The target was Protein EXORDIUM-like 6 (EXL6) from Arabidopsis thaliana.

Target sequence: REPPSQIPNGTLDLSLLWYGQFTPTQKERVHDFIESLNFDAKEGLDPKVSAWWKVVESYQERFEVKDIYRQKKSNRTVAPRIKVKVVRSYVDEKMKYGKELTMGNGEKLVETAIGNMSKVVPVVLLSAQVRAHGVGFCDGTCQHNALAKIKGQKEPRRYIMVSNPEVECPGECAWPFHTADKGPRGMTYQPASGEVGADALVIQLATGLADLATNPDLTKSLFKSETTPYNDDVKKNHESSSMYIVDPATKCTRVFGSGAFPGFTGRIRVDPITGGAFNSHGINHLKFLIPSIWDPKTKSCWTPM

Starting binder sequence: DKITVTVRVTDEGRTKTFKFTVDSPEEMRRIMERIREIIEEMNPREVEITIHTSDPELAFKFAFEMAEMFRRMGFTEIYIHYKITNGKLTVEVEGERD

Every structure and effect on binding described here was computed, not measured.

The first candidate, E77Q/Y79D/I84F, gave a predicted loss against the starting design. On binder strand 4, Q77 still touched target R269 but lacked the salt bridge of E77. D79 formed salt bridges with target R267 and R269 while giving up the tyrosine's packing against R267 and M305. F84, like the isoleucine, met target F261. The new charge pairs may not have repaid what was removed, and the starting design remained the running best.

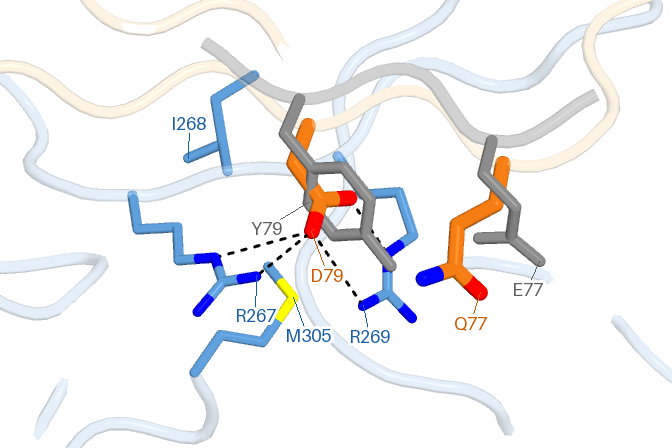
Y79D and E77Q are shown near target R267, R269 and M305, with old side chains gray, new ones orange and target residues blue. Each close-up shows one of several predicted models, with close polar atoms joined by dashes; the text counts only contacts that most of the models share.

R71Y/H81T brought a large predicted loss. R71, on binder helix 2, had hydrogen-bonded to the backbone of target P272 and I273, and H81, on strand 4, to that of target S258. The altered binder could not be placed reliably, so its contacts were unknown. Tyrosine lacks arginine's array of hydrogen-bond donors and threonine lacks histidine's reach, so either substitution could have removed an anchor.

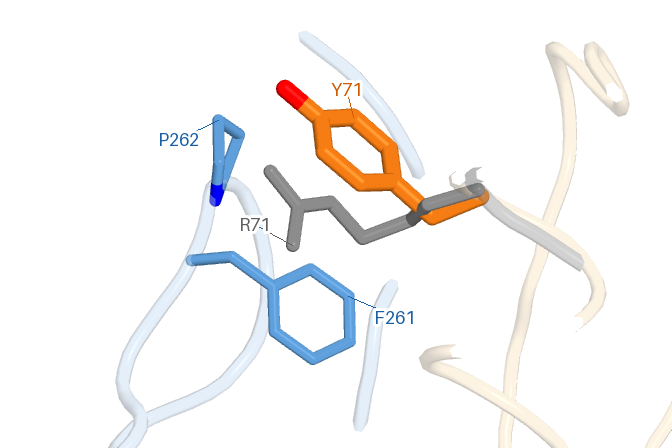
R71Y is shown with target F261 and P262, the old binder overlaid on the new pose.

R30E/F64M/E65I produced a predicted gain and became the running best. On helix 2, F64 had lain against target M187, T188 and Y189, whereas the more flexible M64 met only Y189. Binder positions 30, on helix 1, and 65 had no lasting contact with the target before or after. The contacts did not explain the gain.

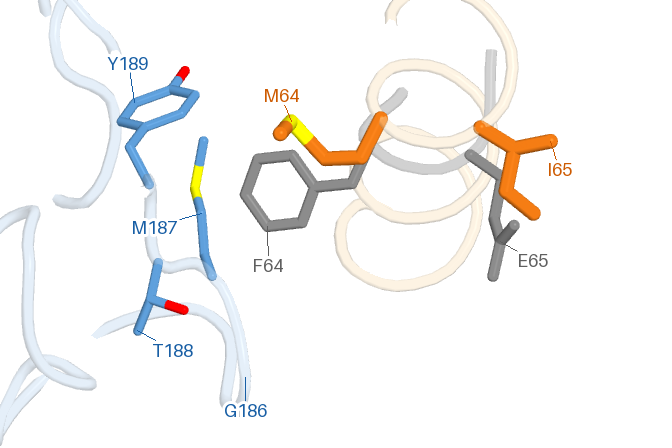
F64M and E65I appear beside target M187, T188 and Y189.

With R71T/Y79M, the result was a large predicted loss. The short T71 still touched target P272 but no longer hydrogen-bonded to the backbone of that loop. M79 kept target R267 and lost R269 and M305, and the salt bridge from binder E94 to target R267 also disappeared. Both candidates lacking R71 had fared very poorly, suggesting that its hydrogen bonds mattered, although neither changed it alone.

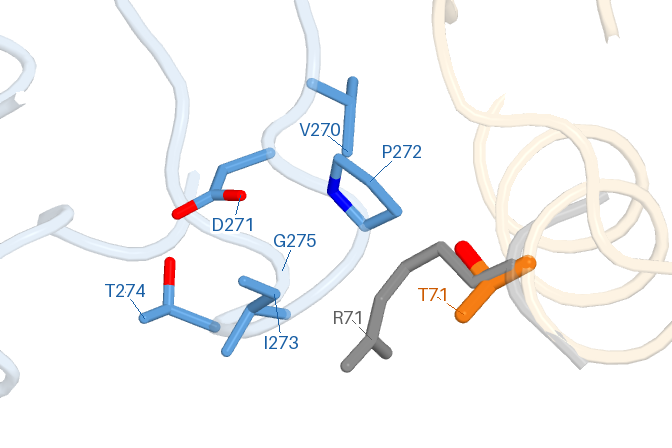
R71T is drawn with target residues V270 to G275.

F60M/K61M led to a predicted loss. The F60 ring on helix 2 had covered the target loop from G186 to Y189, while M60 reached only M187. M61 also met target M187, where the lysine had made no steady contact. Two flexible chains on one residue apparently did not replace a broad ring in this design.

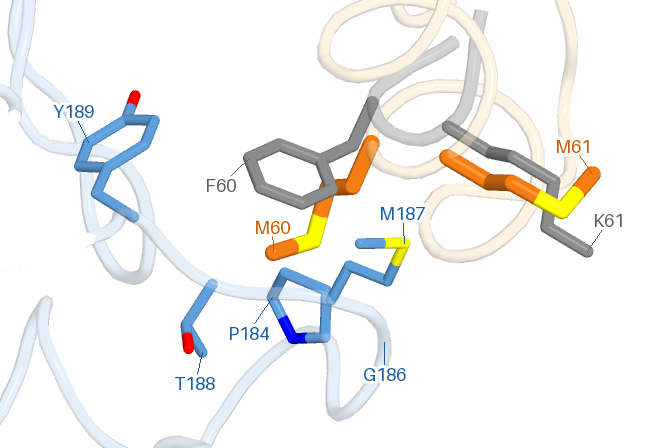
F60M and K61M are shown along the target loop from P184 to Y189.

A67V/Y82I yielded a slight predicted gain, and both substitutions were carried forward. On helix 2, V67 rested against target V270, which alanine had only grazed. On strand 4, I82 kept the tyrosine's contact with target F264 but not those with M187 and F261. Fuller nonpolar packing at 67 or an easier fit at 82 could have been responsible.

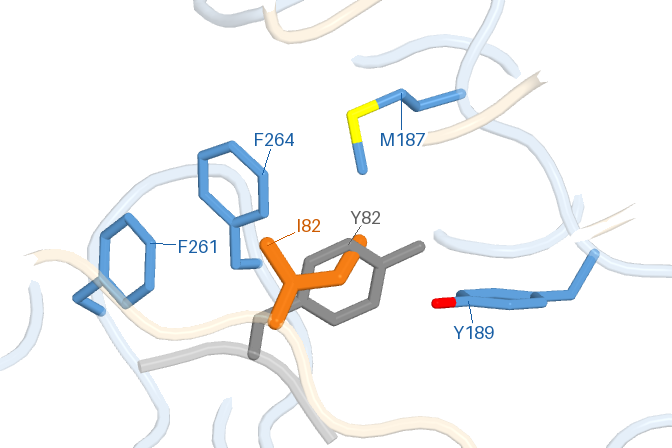
Y82I appears among target M187, Y189, F261 and F264.

F60M/E77W/Y79E left predicted binding about level and was not kept. W77 traded the salt bridge to target R269 for packing. E79 preserved the tyrosine's contacts with target R267, R269 and M305 and paired with the charge of R267, which binder E94 released. M60 lost target T188 and Y189 but picked up G186 and F264. The effects may have been small or may have cancelled.

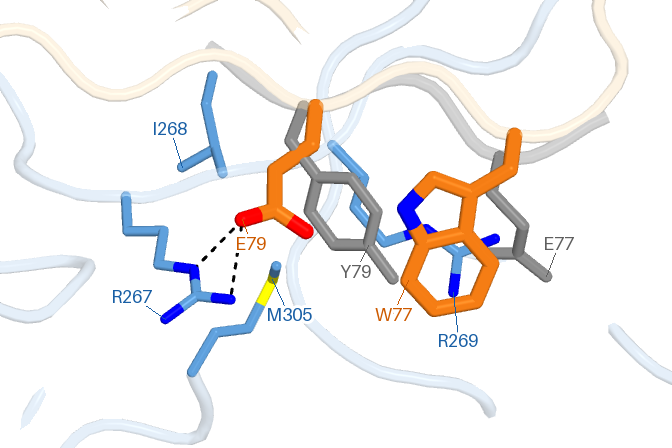
Y79E and E77W are drawn beside target R267, R269 and M305.

A predicted loss followed P56W/T76Y/H81E/I84F. W56, on helix 2, added target F264 to the existing P184 contact, Y76 only brushed the target, and F84 stayed on target F261. E81 gained a salt bridge with target R267 but lost the histidine's hydrogen bond to the S258 backbone. That bond was a plausible cost, though any of the four substitutions could have contributed.

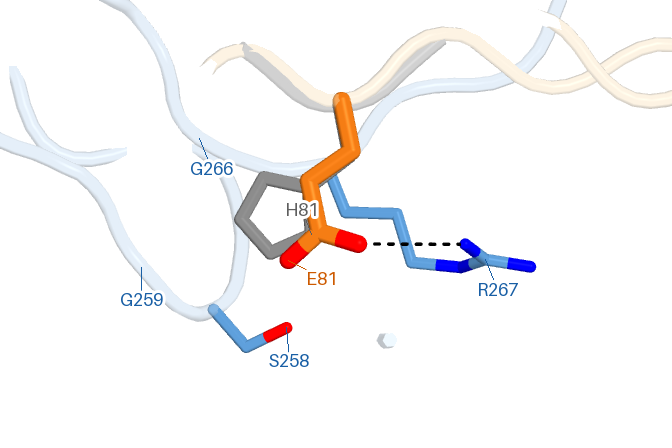
H81E is shown with target S258, G266 and R267.

K61M/I82Y also came out as a predicted loss. Neither residue at binder position 61 held a steady contact, while the restored Y82 reached target M187 and F261 as well as F264. Wider contact did not account for a loss, but the result agreed with a modest preference for isoleucine at 82.

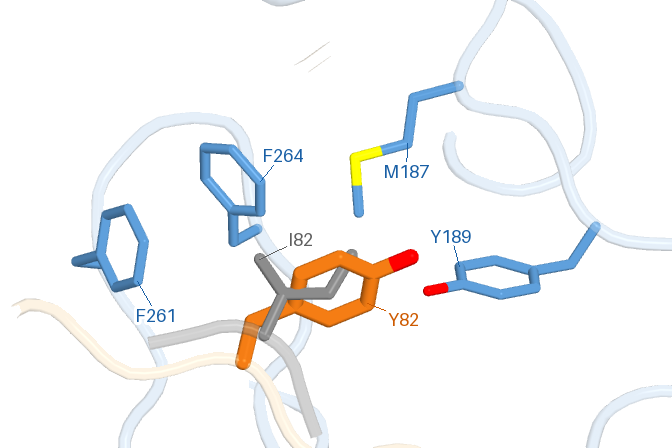
I82Y is drawn near target M187, Y189, F261 and F264.

F60M/K61M, now tried on the running best containing V67 and I82, made essentially no predicted difference and was set aside. M60 held target M187 and Y189, losing only T188, and M61 skimmed M187. Keeping Y189 may have been why the pair was tolerated this time, a reminder that a substitution's effect can depend on its surroundings.

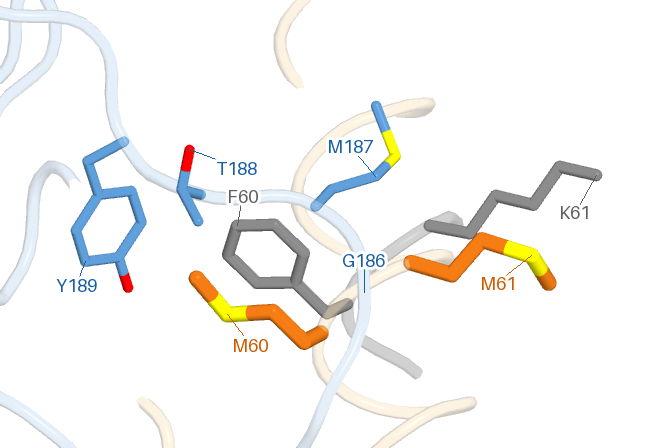
F60M and K61M appear with target residues G186 to Y189.

M64L/I65E/V67A/E77W/Y79E gave a predicted gain and became the running best. L64 kept the contact with target Y189, E65 made no steady contact, and A67 drew back from target V270. W77 lay against target R269 in place of a salt bridge, a reasonable pairing because aromatic rings suit arginine's flat, charged end. E79 took over the salt bridge to target R267 from binder E94 and, unlike the shorter aspartate tried earlier, retained target M305. The same strand 4 pair had been neutral alongside F60M, so the gain may have depended on keeping F60, which now also reached target P184, or on the accompanying helix substitutions.

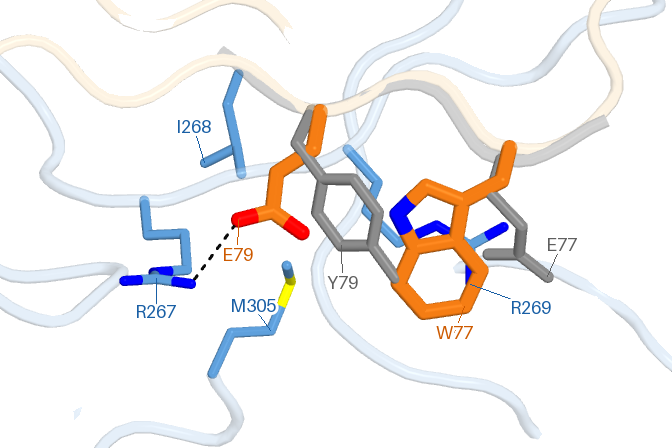
Y79E and E77W are shown against target R267, I268, R269 and M305.

For E57D/L64M/I82Y, the prediction was about unchanged, and the running best stood. The shorter D57, on helix 2, loosened its contact with target P184, and M64 stayed on target Y189. Y82 added packing with target M187 and a hydrogen bond to Y189, perhaps offsetting a cost elsewhere.

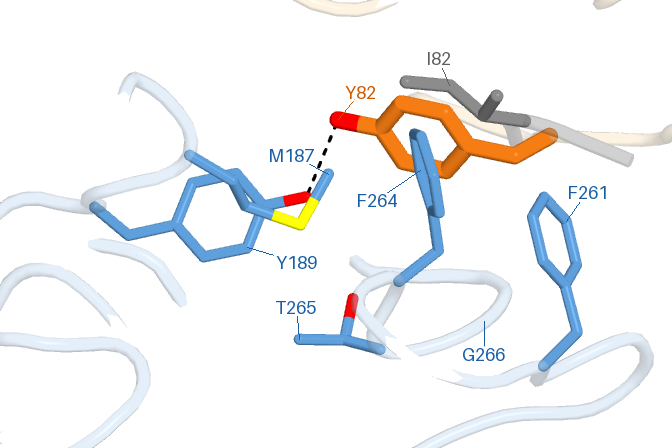
I82Y appears with target M187, Y189, F261 and F264.

L64M/H81Y/I82Y resulted in a predicted loss. M64 again met target Y189, and Y82 added M187, this time without hydrogen-bonding to Y189. Y81 still leaned on target R267 but lacked the histidine's hydrogen bonds to that residue and to the S258 backbone. Since the other two substitutions had just appeared in a neutral candidate, H81Y was the likeliest cause.

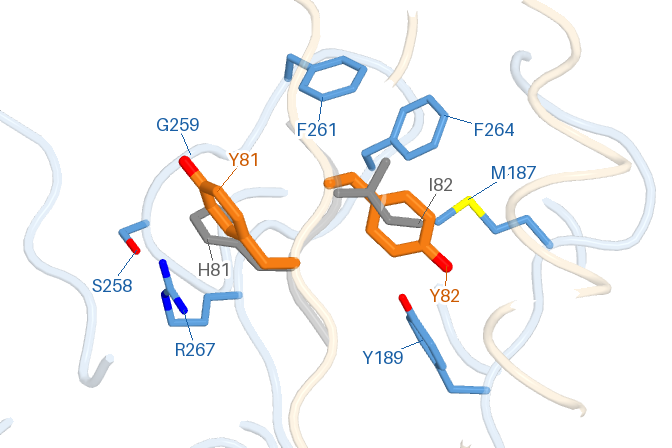
I82Y and H81Y are drawn near target S258, F261, F264 and R267.

F60S/L64M/I82S returned a predicted loss. S60 touched target M187 and hydrogen-bonded to the T188 backbone, but surrendered the ring's packing with P184, T188, Y189 and F264. M64 remained on target Y189, and S82 on target F261 and F264. Small polar serines probably covered this largely nonpolar surface poorly.

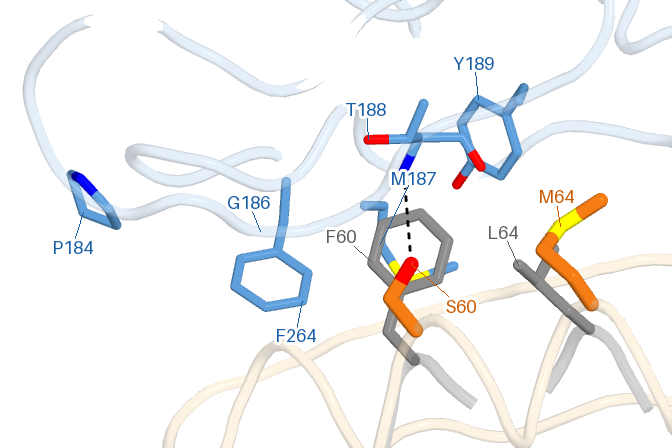
F60S and L64M are shown with target P184, M187, T188, Y189 and F264.

The best design overall came from the eleventh candidate. It differed from the start by R30E/F64L/E77W/Y79E/Y82I, together a large predicted gain.

Final binder sequence: DKITVTVRVTDEGRTKTFKFTVDSPEEMREIMERIREIIEEMNPREVEITIHTSDPELAFKFALEMAEMFRRMGFTWIEIHIKITNGKLTVEVEGERD

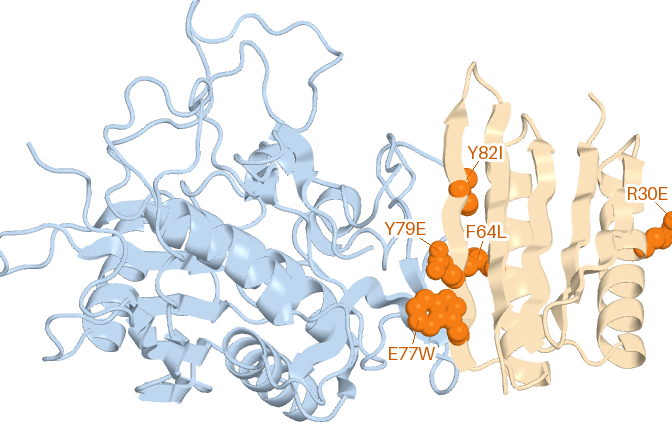
The whole final complex is shown with the target pale blue, the binder pale orange and side chains that differ from the start as orange spheres.

The predictions favored a binder that paired strand 4 with a target strand, through backbone hydrogen bonds from binder I78 and I80 to target V270 and I268. Around that pairing, they favored side chains able to hydrogen-bond to target loop backbones: arginine at 71 and histidine at 81. Facing target R267 and R269, the best combination held an aromatic W77 and an acidic E79 long enough to pack as well as pair charges.

The target patch of M187, Y189, F261 and F264 was best served by nonpolar binder residues: a broad ring at 60, leucine or methionine at 64, and isoleucines at 82 and 84. These preferences were inferred from grouped substitutions. Within that limit, the predictions argued against replacing R71 or H81, putting serines on the nonpolar patch, or adding a salt bridge at the expense of existing packing or hydrogen bonds to the target backbone.